The target is a PH domain-containing protein from Bilateria.

Target sequence: MHACRQPMEGQLSKYTNVMKGWQYRWFVLNPELGRLEYFEKEEHKKLQKPSRGNVMLAGAVICPSDEDSQTFIVNAVNGEVYRLKALDARERQHWVNRLRATAEYHGDFMVSLIGWLVFKLCG

Starting nanobody (VHH), numbered sequentially along the chain: QVQLVESGGGLVQAGASLRLSCAASGSISSYPKSAMGWYRQAPGKQRELVAAIILSDDETNYADSVKGRFTISRDRAKNMVYLQMNSLKPEDTAVYYCNFYFVVRGVLRQSWGQGTQVTVSS

Here is the predicted structure of the unmutated complex.
């Protein structure tokens, strides 16, 4: 199993809460560190400001949502849940593929029983 | 909400068999992307998944440490899940937990039972 080495970044919508709803955020995937972090906007990342949040991807479960073709969920081991929305189905699949590759590289569940279970439930 | 109650644990000698049962309350058929599993946790160790069954098609899988010795199965009509444990070893000693996994709109959720003790002596 090989992790993708290319960094990835871009805008996604993140569900924050019922009051604020979906907000655009600039997401940065660091495959070597196994981390997904986000900034209020790209400018904040470029200025090297602290990220607004992050989640470790080791062991994380990334599931496309059946509710539409754009939404996907990052289920982190620590219990954090990022509800994210891509521009379209192609962009969603690209993010899901890259996040899954990173999670598998840094986790112990690749050919494990938990990995099998995740594939069967999250498709 | 699904509630789970395990039973069938006990003290047995190495080489013996036990059958654990898990009674599920509530409608597990409401969740098309769901599974039942058996975890175990020995003192001082992390909880580990040892067997799982996918509820849509009854496909099963096992941890390497129990393959060939443990069998997960279920009775759909009774809402029961079973773990047949054969050729038990002292290292199988643990509290065994039934677990219900389900995915709703991409969010993975779990329900846990209270556990049943299995002790395997030499």
């Amino acid at each position: 199993m090989h992790a993708c080495r290319q960094p990835m970044e871009g805008q996604l919508s993140k569900y924050t809460n019922v009051m604020k709803g979906w907000q655009y955020r600039w997401f940065v995937l660091n495959p070597e560190l196994g981390r997904l972090e986000y900034f209020e906007k790209e400018e904040h990342k470029k200025l090297q400001k602290p990220s607004r949040g992050n989640v470790m991807l080791a062991g994380a479960v990334i599931c496309p949502s059946d509710e539409d073709s754009q939404t996907f969920i990052v289920n982190a081991v620590n219990g954090e849940v990022y509800r994210l929305k891509a521009l379209d189905a192609r962009e969603r699949q690209h993010w899901v593929n890259r996040l899954r590759a990173t999670a598998e590289y840094h986790g112990d569940f690749m050919v494990s029983l938990i990995g099998w279970l995740v594939f069967k439930l999250c498709g | 909400q699904v509630q789970l109650v395990e039973s069938g644990g006990g003290l047995v000698q190495a080489g013996a068999s036990l059958r654990l049962s898990c009674a599920a309350s509530g409608s597990i058929s409401s969740y098309p992307k769901s599974a039942m599993g058996w975890y175990r946790q020995a003192p001082g160790k992390q909880r580990e998944l040892v067997a799982a069954i996918i509820l849509s098609d009854d496909e099963t899988n096992y941890a390497d440490s129990v393959k060939g010795r443990f069998t997960i199965s279920r009775d759909r009509a009774k809402n029961m899940v079973y773990l047949q444990m054969n050729s038990l070893k002292p290292e199988d000693t643990a509290v065994y937990y039934c677990n219900f996994y389900f995915v709703v709109r991409g969010v993975l959720r779990q329900s846990w039972g209270q556990g049943t003790q299995v002790t395997v002596s030499s």

All structures here are computed, and the effect of each replacement is inferred from those predictions rather than measured.

## Round 1: K33→W

Replacing K33 in the binder's CDR1 with tryptophan lowers predicted affinity. The lysine forms a salt bridge with target D66, whereas the uncharged indole only grazes target L121. That glancing contact appears to be poor compensation for the charge pair, and the starting design remains the baseline.

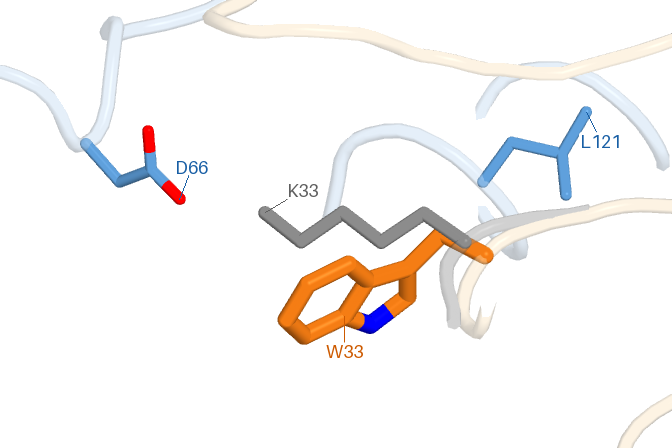
K33→W is shown with target D66 and L121, with the old side chain in gray, the new one in orange and target residues in blue. These views use one predicted model apiece and draw its polar contacts as dashes; the discussion ignores those that don't recur across predictions.

## Round 2: R105→K

In CDR3, R105→K is predicted to be neutral. Both residues lie against target E67 and hydrogen bond to target S65 through the backbone. Lysine preserves the charge as well as these contacts, which probably explains the tolerance. The baseline keeps arginine.

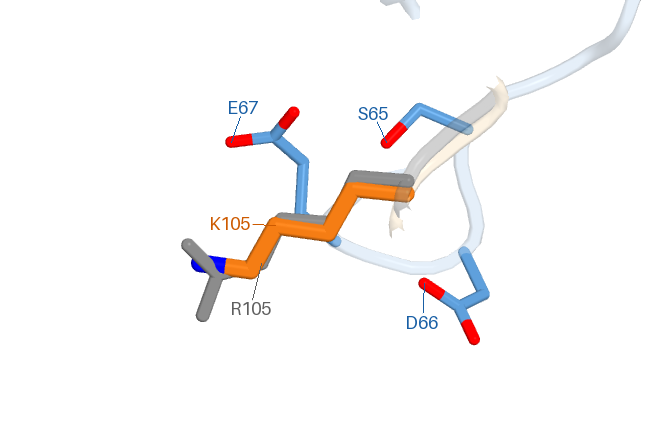
R105→K is shown beside target S65, D66 and E67.

## Round 3: G106→S

Computed binding goes down with G106→S in CDR3. The glycine makes a backbone hydrogen bond to target N75, but the serine variant cannot be placed reliably on the target. Glycine takes up minimal room and adopts backbone angles that strain other residues, and either property could matter here. It is retained.

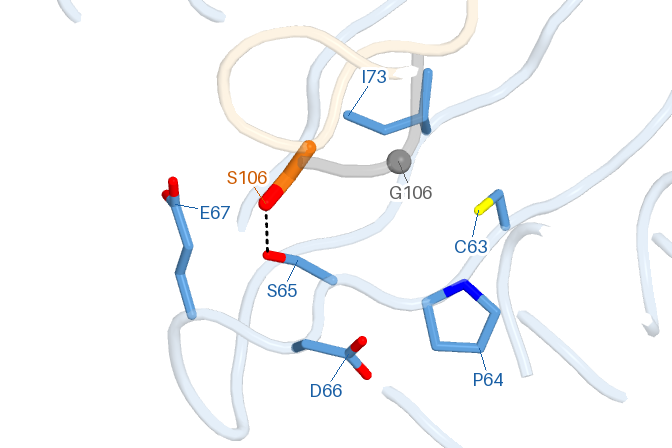
G106→S is shown with target C63, P64, S65, D66, E67 and I73.

## Round 4: Y31→F

The CDR1 replacement Y31→F gives higher predicted affinity. It removes only a hydroxyl group, and neither ring touches the target consistently, so the contacts do not explain the gain. F31 enters the baseline.

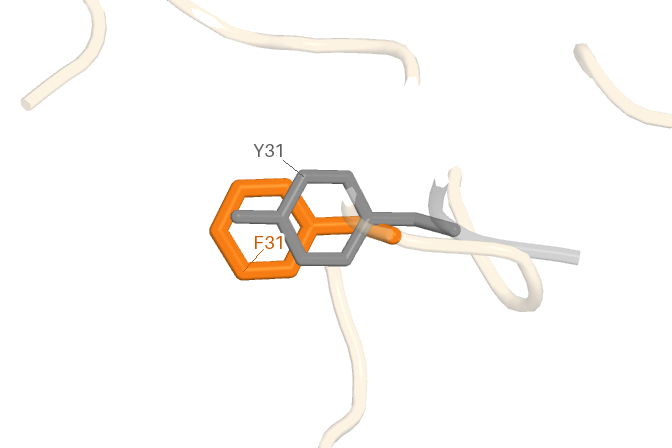
Y31→F is shown with no target residue near enough to be drawn.

## Round 5: G106→K

With G106→K, computed binding goes down sharply. The baseline's backbone hydrogen bond to target N75 gives way to an uncertain binding geometry. Since both a small serine and a long lysine are unfavorable, the difficulty may lie in having any side chain here. Glycine stays.

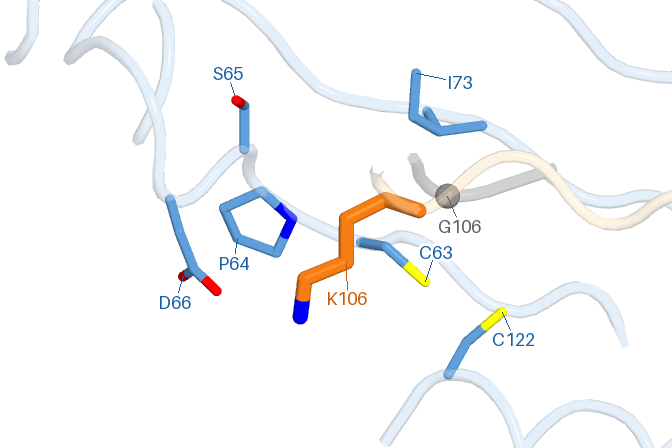
G106→K is shown among target C63, P64, S65, D66, I73 and C122.

## Round 6: A35→S and S56→A

Together, A35→S in CDR1 and S56→A in CDR2 are predicted to be beneficial. A35 rests against target L121, while the more polar serine only brushes L117 and L121 in that helix. Position 56 has no persistent target contact before or after. These contacts offer no clear explanation, and neither replacement can be credited alone. Both are carried forward.

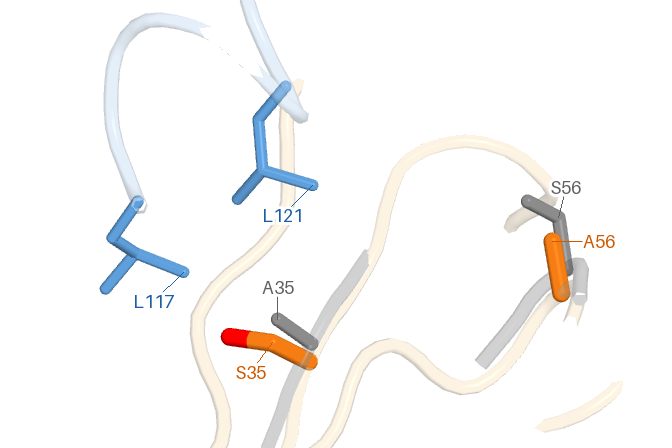
A35→S and S56→A are shown with target L117 and L121.

## Round 7: N61→I

Predicted affinity is lower when the binder's N61, in CDR2, becomes isoleucine. Both side chains contact target L113 and W116, so the loss is not evident from the contacts. A nonpolar residue might seem to suit these neighbors, but the branched shape may fit less well than the flat amide. The baseline is unchanged.

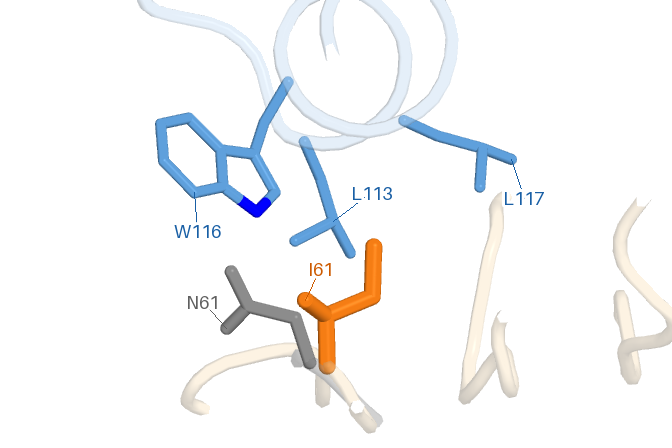
N61→I is shown against target L113, W116 and L117.

## Round 8: L108→H

L108→H in CDR3 is predicted to be strongly deleterious. Like leucine, histidine sits against target V61 and N75 and makes a backbone hydrogen bond to N75. The unchanged contacts leave the drop unexplained, although a rigid ring may be awkward against this strand surface. The replacement is discarded.

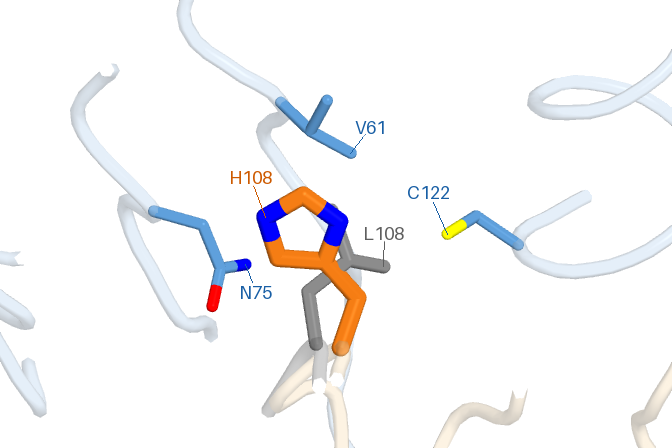
L108→H is shown with target V61, N75 and C122.

## Round 9: N61→F and G106→W

Combining N61→F with G106→W makes predicted affinity much lower. In the baseline, binder N61 meets target L113 and W116, and G106 bonds to target N75. The variant has no dependable docking arrangement. The earlier results make the loss of glycine a likely cause, but the phenylalanine's share is unknown. Neither is kept.

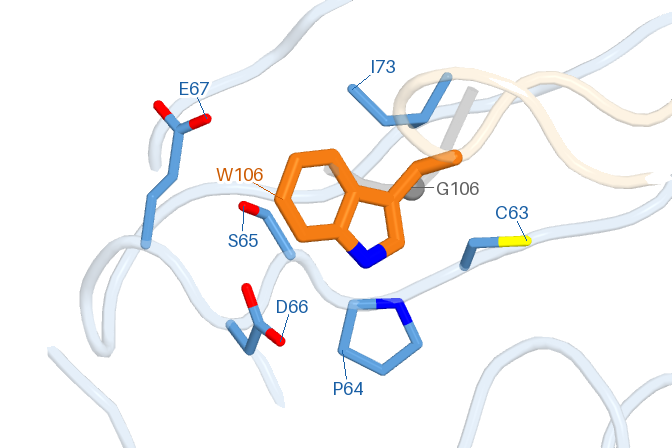
G106→W is shown with target C63, P64, S65, D66, E67 and I73.

## Round 10: E59→I and G106→L

Computed binding falls steeply with E59→I in CDR2 and G106→L in CDR3. The glutamate lies against target W116 and forms a salt bridge with target K120, which isoleucine cannot do. Leucine also adds bulk where the binder's backbone meets target N75. Either could contribute, and the modelled complex is too uncertain to yield new contacts. The baseline stands.

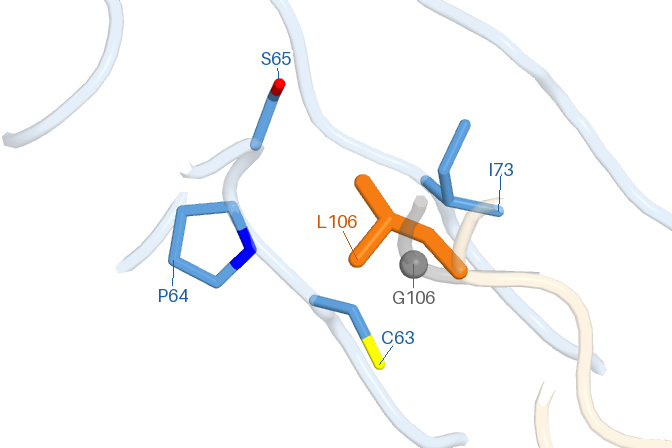
G106→L is shown near target C63, P64, S65 and I73.

## Round 11: L108→F

Predicted affinity is far lower for L108→F. The phenyl ring keeps leucine's contact with target V61 and reaches target C63, V118, L121 and C122, but the contact and backbone hydrogen bond with N75 disappear. Broader hydrophobic contact thus need not help. As with histidine, a ring may fit poorly here, and the replacement is dropped.

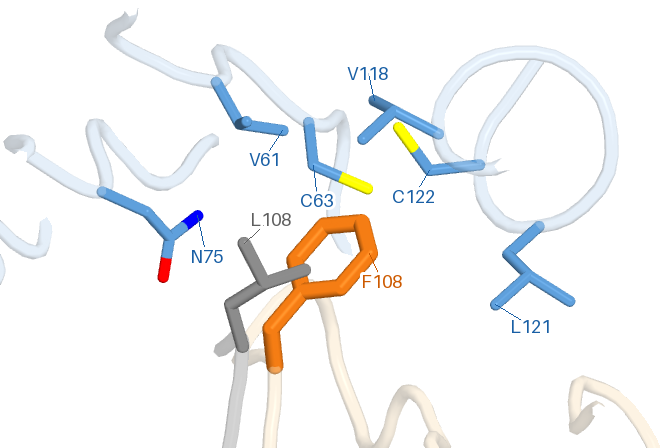
L108→F is shown with target V61, C63, N75, V118, L121 and C122.

## Round 12: V107→L

The conservative CDR3 replacement V107→L is predicted to be highly deleterious. Valine contacts the target's strand residues I73 and V81, while leucine retains only I73. Valine branches close to the backbone and favors an extended conformation, so its shape may matter more than hydrophobicity alone. It remains in the baseline.

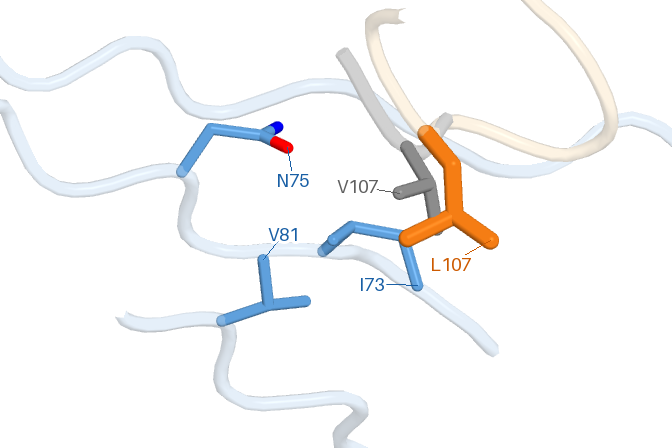
V107→L is shown beside target I73, N75 and V81.

## Round 13: L108→T

Computed binding goes up with L108→T. Threonine preserves the contacts with target V61 and N75, including the backbone hydrogen bond, and adds a further hydrogen bond to N75. Elsewhere, binder V103 gains contact with target C122, and binder R105 loses contact with target E67. A compact side chain with a hydroxyl plausibly suits this partly polar site better than leucine or either ring. T108 joins the baseline.

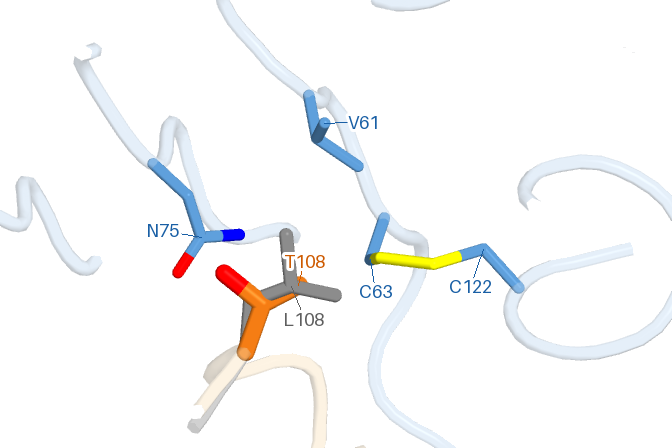
L108→T is shown with target V61, C63, N75 and C122.

## Round 14: V103→Y and G106→Y

The CDR3 pair V103→Y and G106→Y sends computed binding down a long way. The baseline sets V103 against target L121 and C122 and bonds G106 to target N75, but no trustworthy placement emerges with the tyrosines. Losing glycine may be sufficient, so this says little about position 103 itself. Both replacements are set aside.

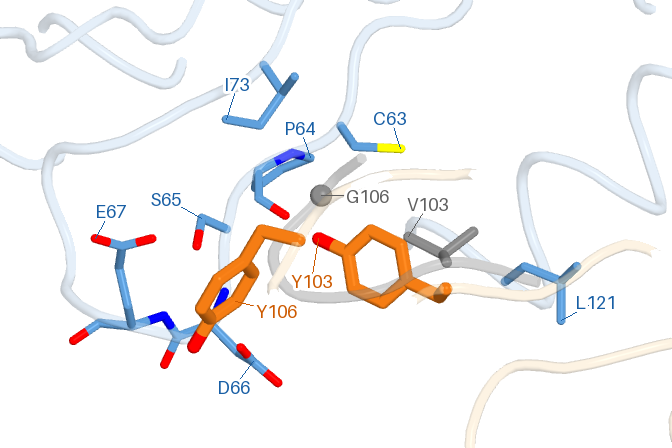
G106→Y and V103→Y are laid onto the earlier design's pose, with target C63, P64, S65, D66, E67, I73 and L121.

## Round 15: E59→R

Predicted affinity is much lower after E59→R. In place of glutamate's salt bridge with target K120 and contact with target W116, arginine brings a positive charge close to the lysine. The binder shifts, losing the backbone hydrogen bond from its R105 to target S65 and the added bond from its T108 to target N75. Repulsion at CDR2 therefore seems to disturb CDR3 as well. E59 is retained.

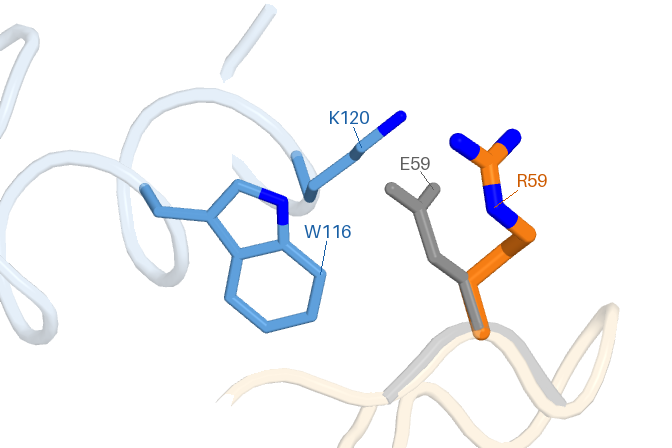
E59→R is shown with target W116 and K120, with the old binder laid onto the new pose.

## Round 16: R105→N

R105→N leaves predicted affinity about the same. Asparagine keeps the backbone hydrogen bond to target S65 and restores contact with target E67. Neither that contact nor a positive charge appears important, which fits a position working mainly through its backbone. The baseline still carries arginine.

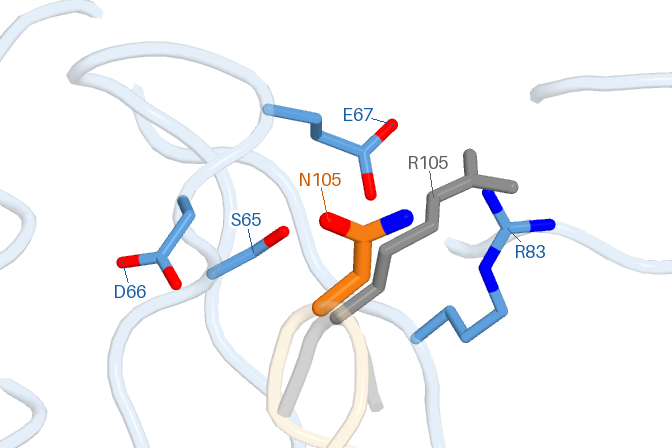
R105→N is shown with target S65, D66, E67 and R83.

## Round 17: S35→G and R105→K

S35→G with R105→K is predicted to be neutral. Serine lightly touches target L117 and L121, and glycine keeps only a faint contact with L121. Lysine, like arginine, maintains the backbone bond to target S65. Both side chains appear to contribute little, and the baseline is left as it is.

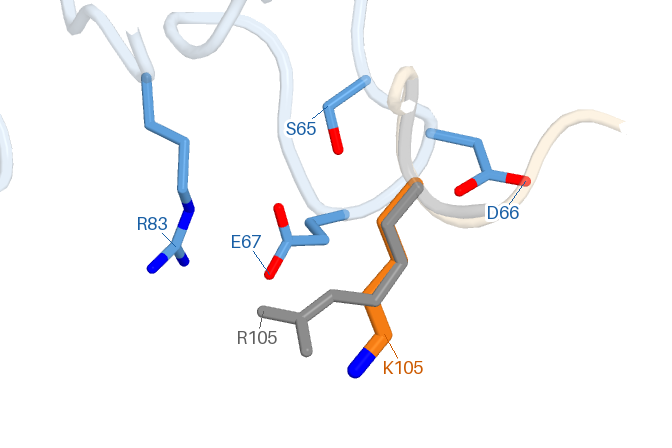
R105→K is shown near target S65, D66, E67 and R83.

## The resulting design

The best design is the baseline from round 13, carrying Y31→F, A35→S, S56→A and L108→T. Its predicted affinity is far higher than that of the starting nanobody, and its interface is modelled with confidence.

Final sequence: QVQLVESGGGLVQAGASLRLSCAASGSISSFPKSSMGWYRQAPGKQRELVAAIILADDETNYADSVKGRFTISRDRAKNMVYLQMNSLKPEDTAVYYCNFYFVVRGVTRQSWGQGTQVTVSS

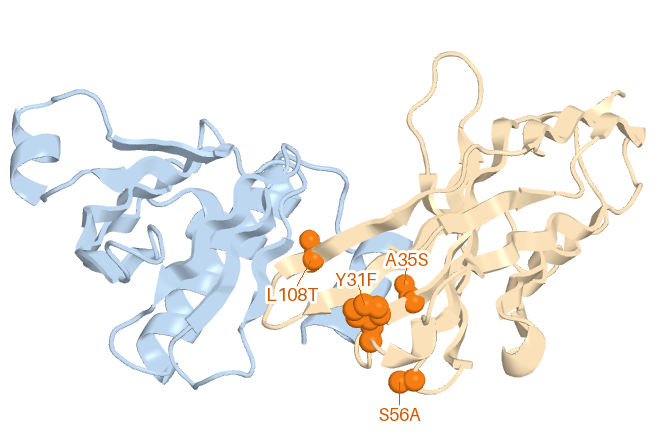
The final complex is shown with the target in pale blue, the binder in pale orange and side chains that differ from the start as orange spheres.

## What the target favors

Against the target's strands, the predictions favor compact CDR3 residues: glycine at 106 with its backbone bonded to target N75, valine at 107 against target I73 and V81, and threonine at 108 touching target V61 and hydrogen bonding to N75. Position 105 bonds to target S65 through its backbone and accepts arginine, lysine or asparagine.

The target's helix, from L113 to C122, is covered by the binder's framework L49, CDR2 I54 and N61, and CDR3 Y101 and V103. These are mostly hydrophobic or aromatic, though asparagine is preferred to isoleucine at 61, and the others are not varied individually. Complementary charges are also favored, with binder K33 facing target D66 and binder E59 facing target K120. F31 and the pairing of S35 with A56 improve predicted binding for reasons the contacts do not reveal.

The predictions argue against replacing G106, putting leucine at 107 or a ring at 108, trading K33 for tryptophan, and placing a positive charge at 59. Overall, they favor close fit, backbone hydrogen bonds and matched charges over added bulk.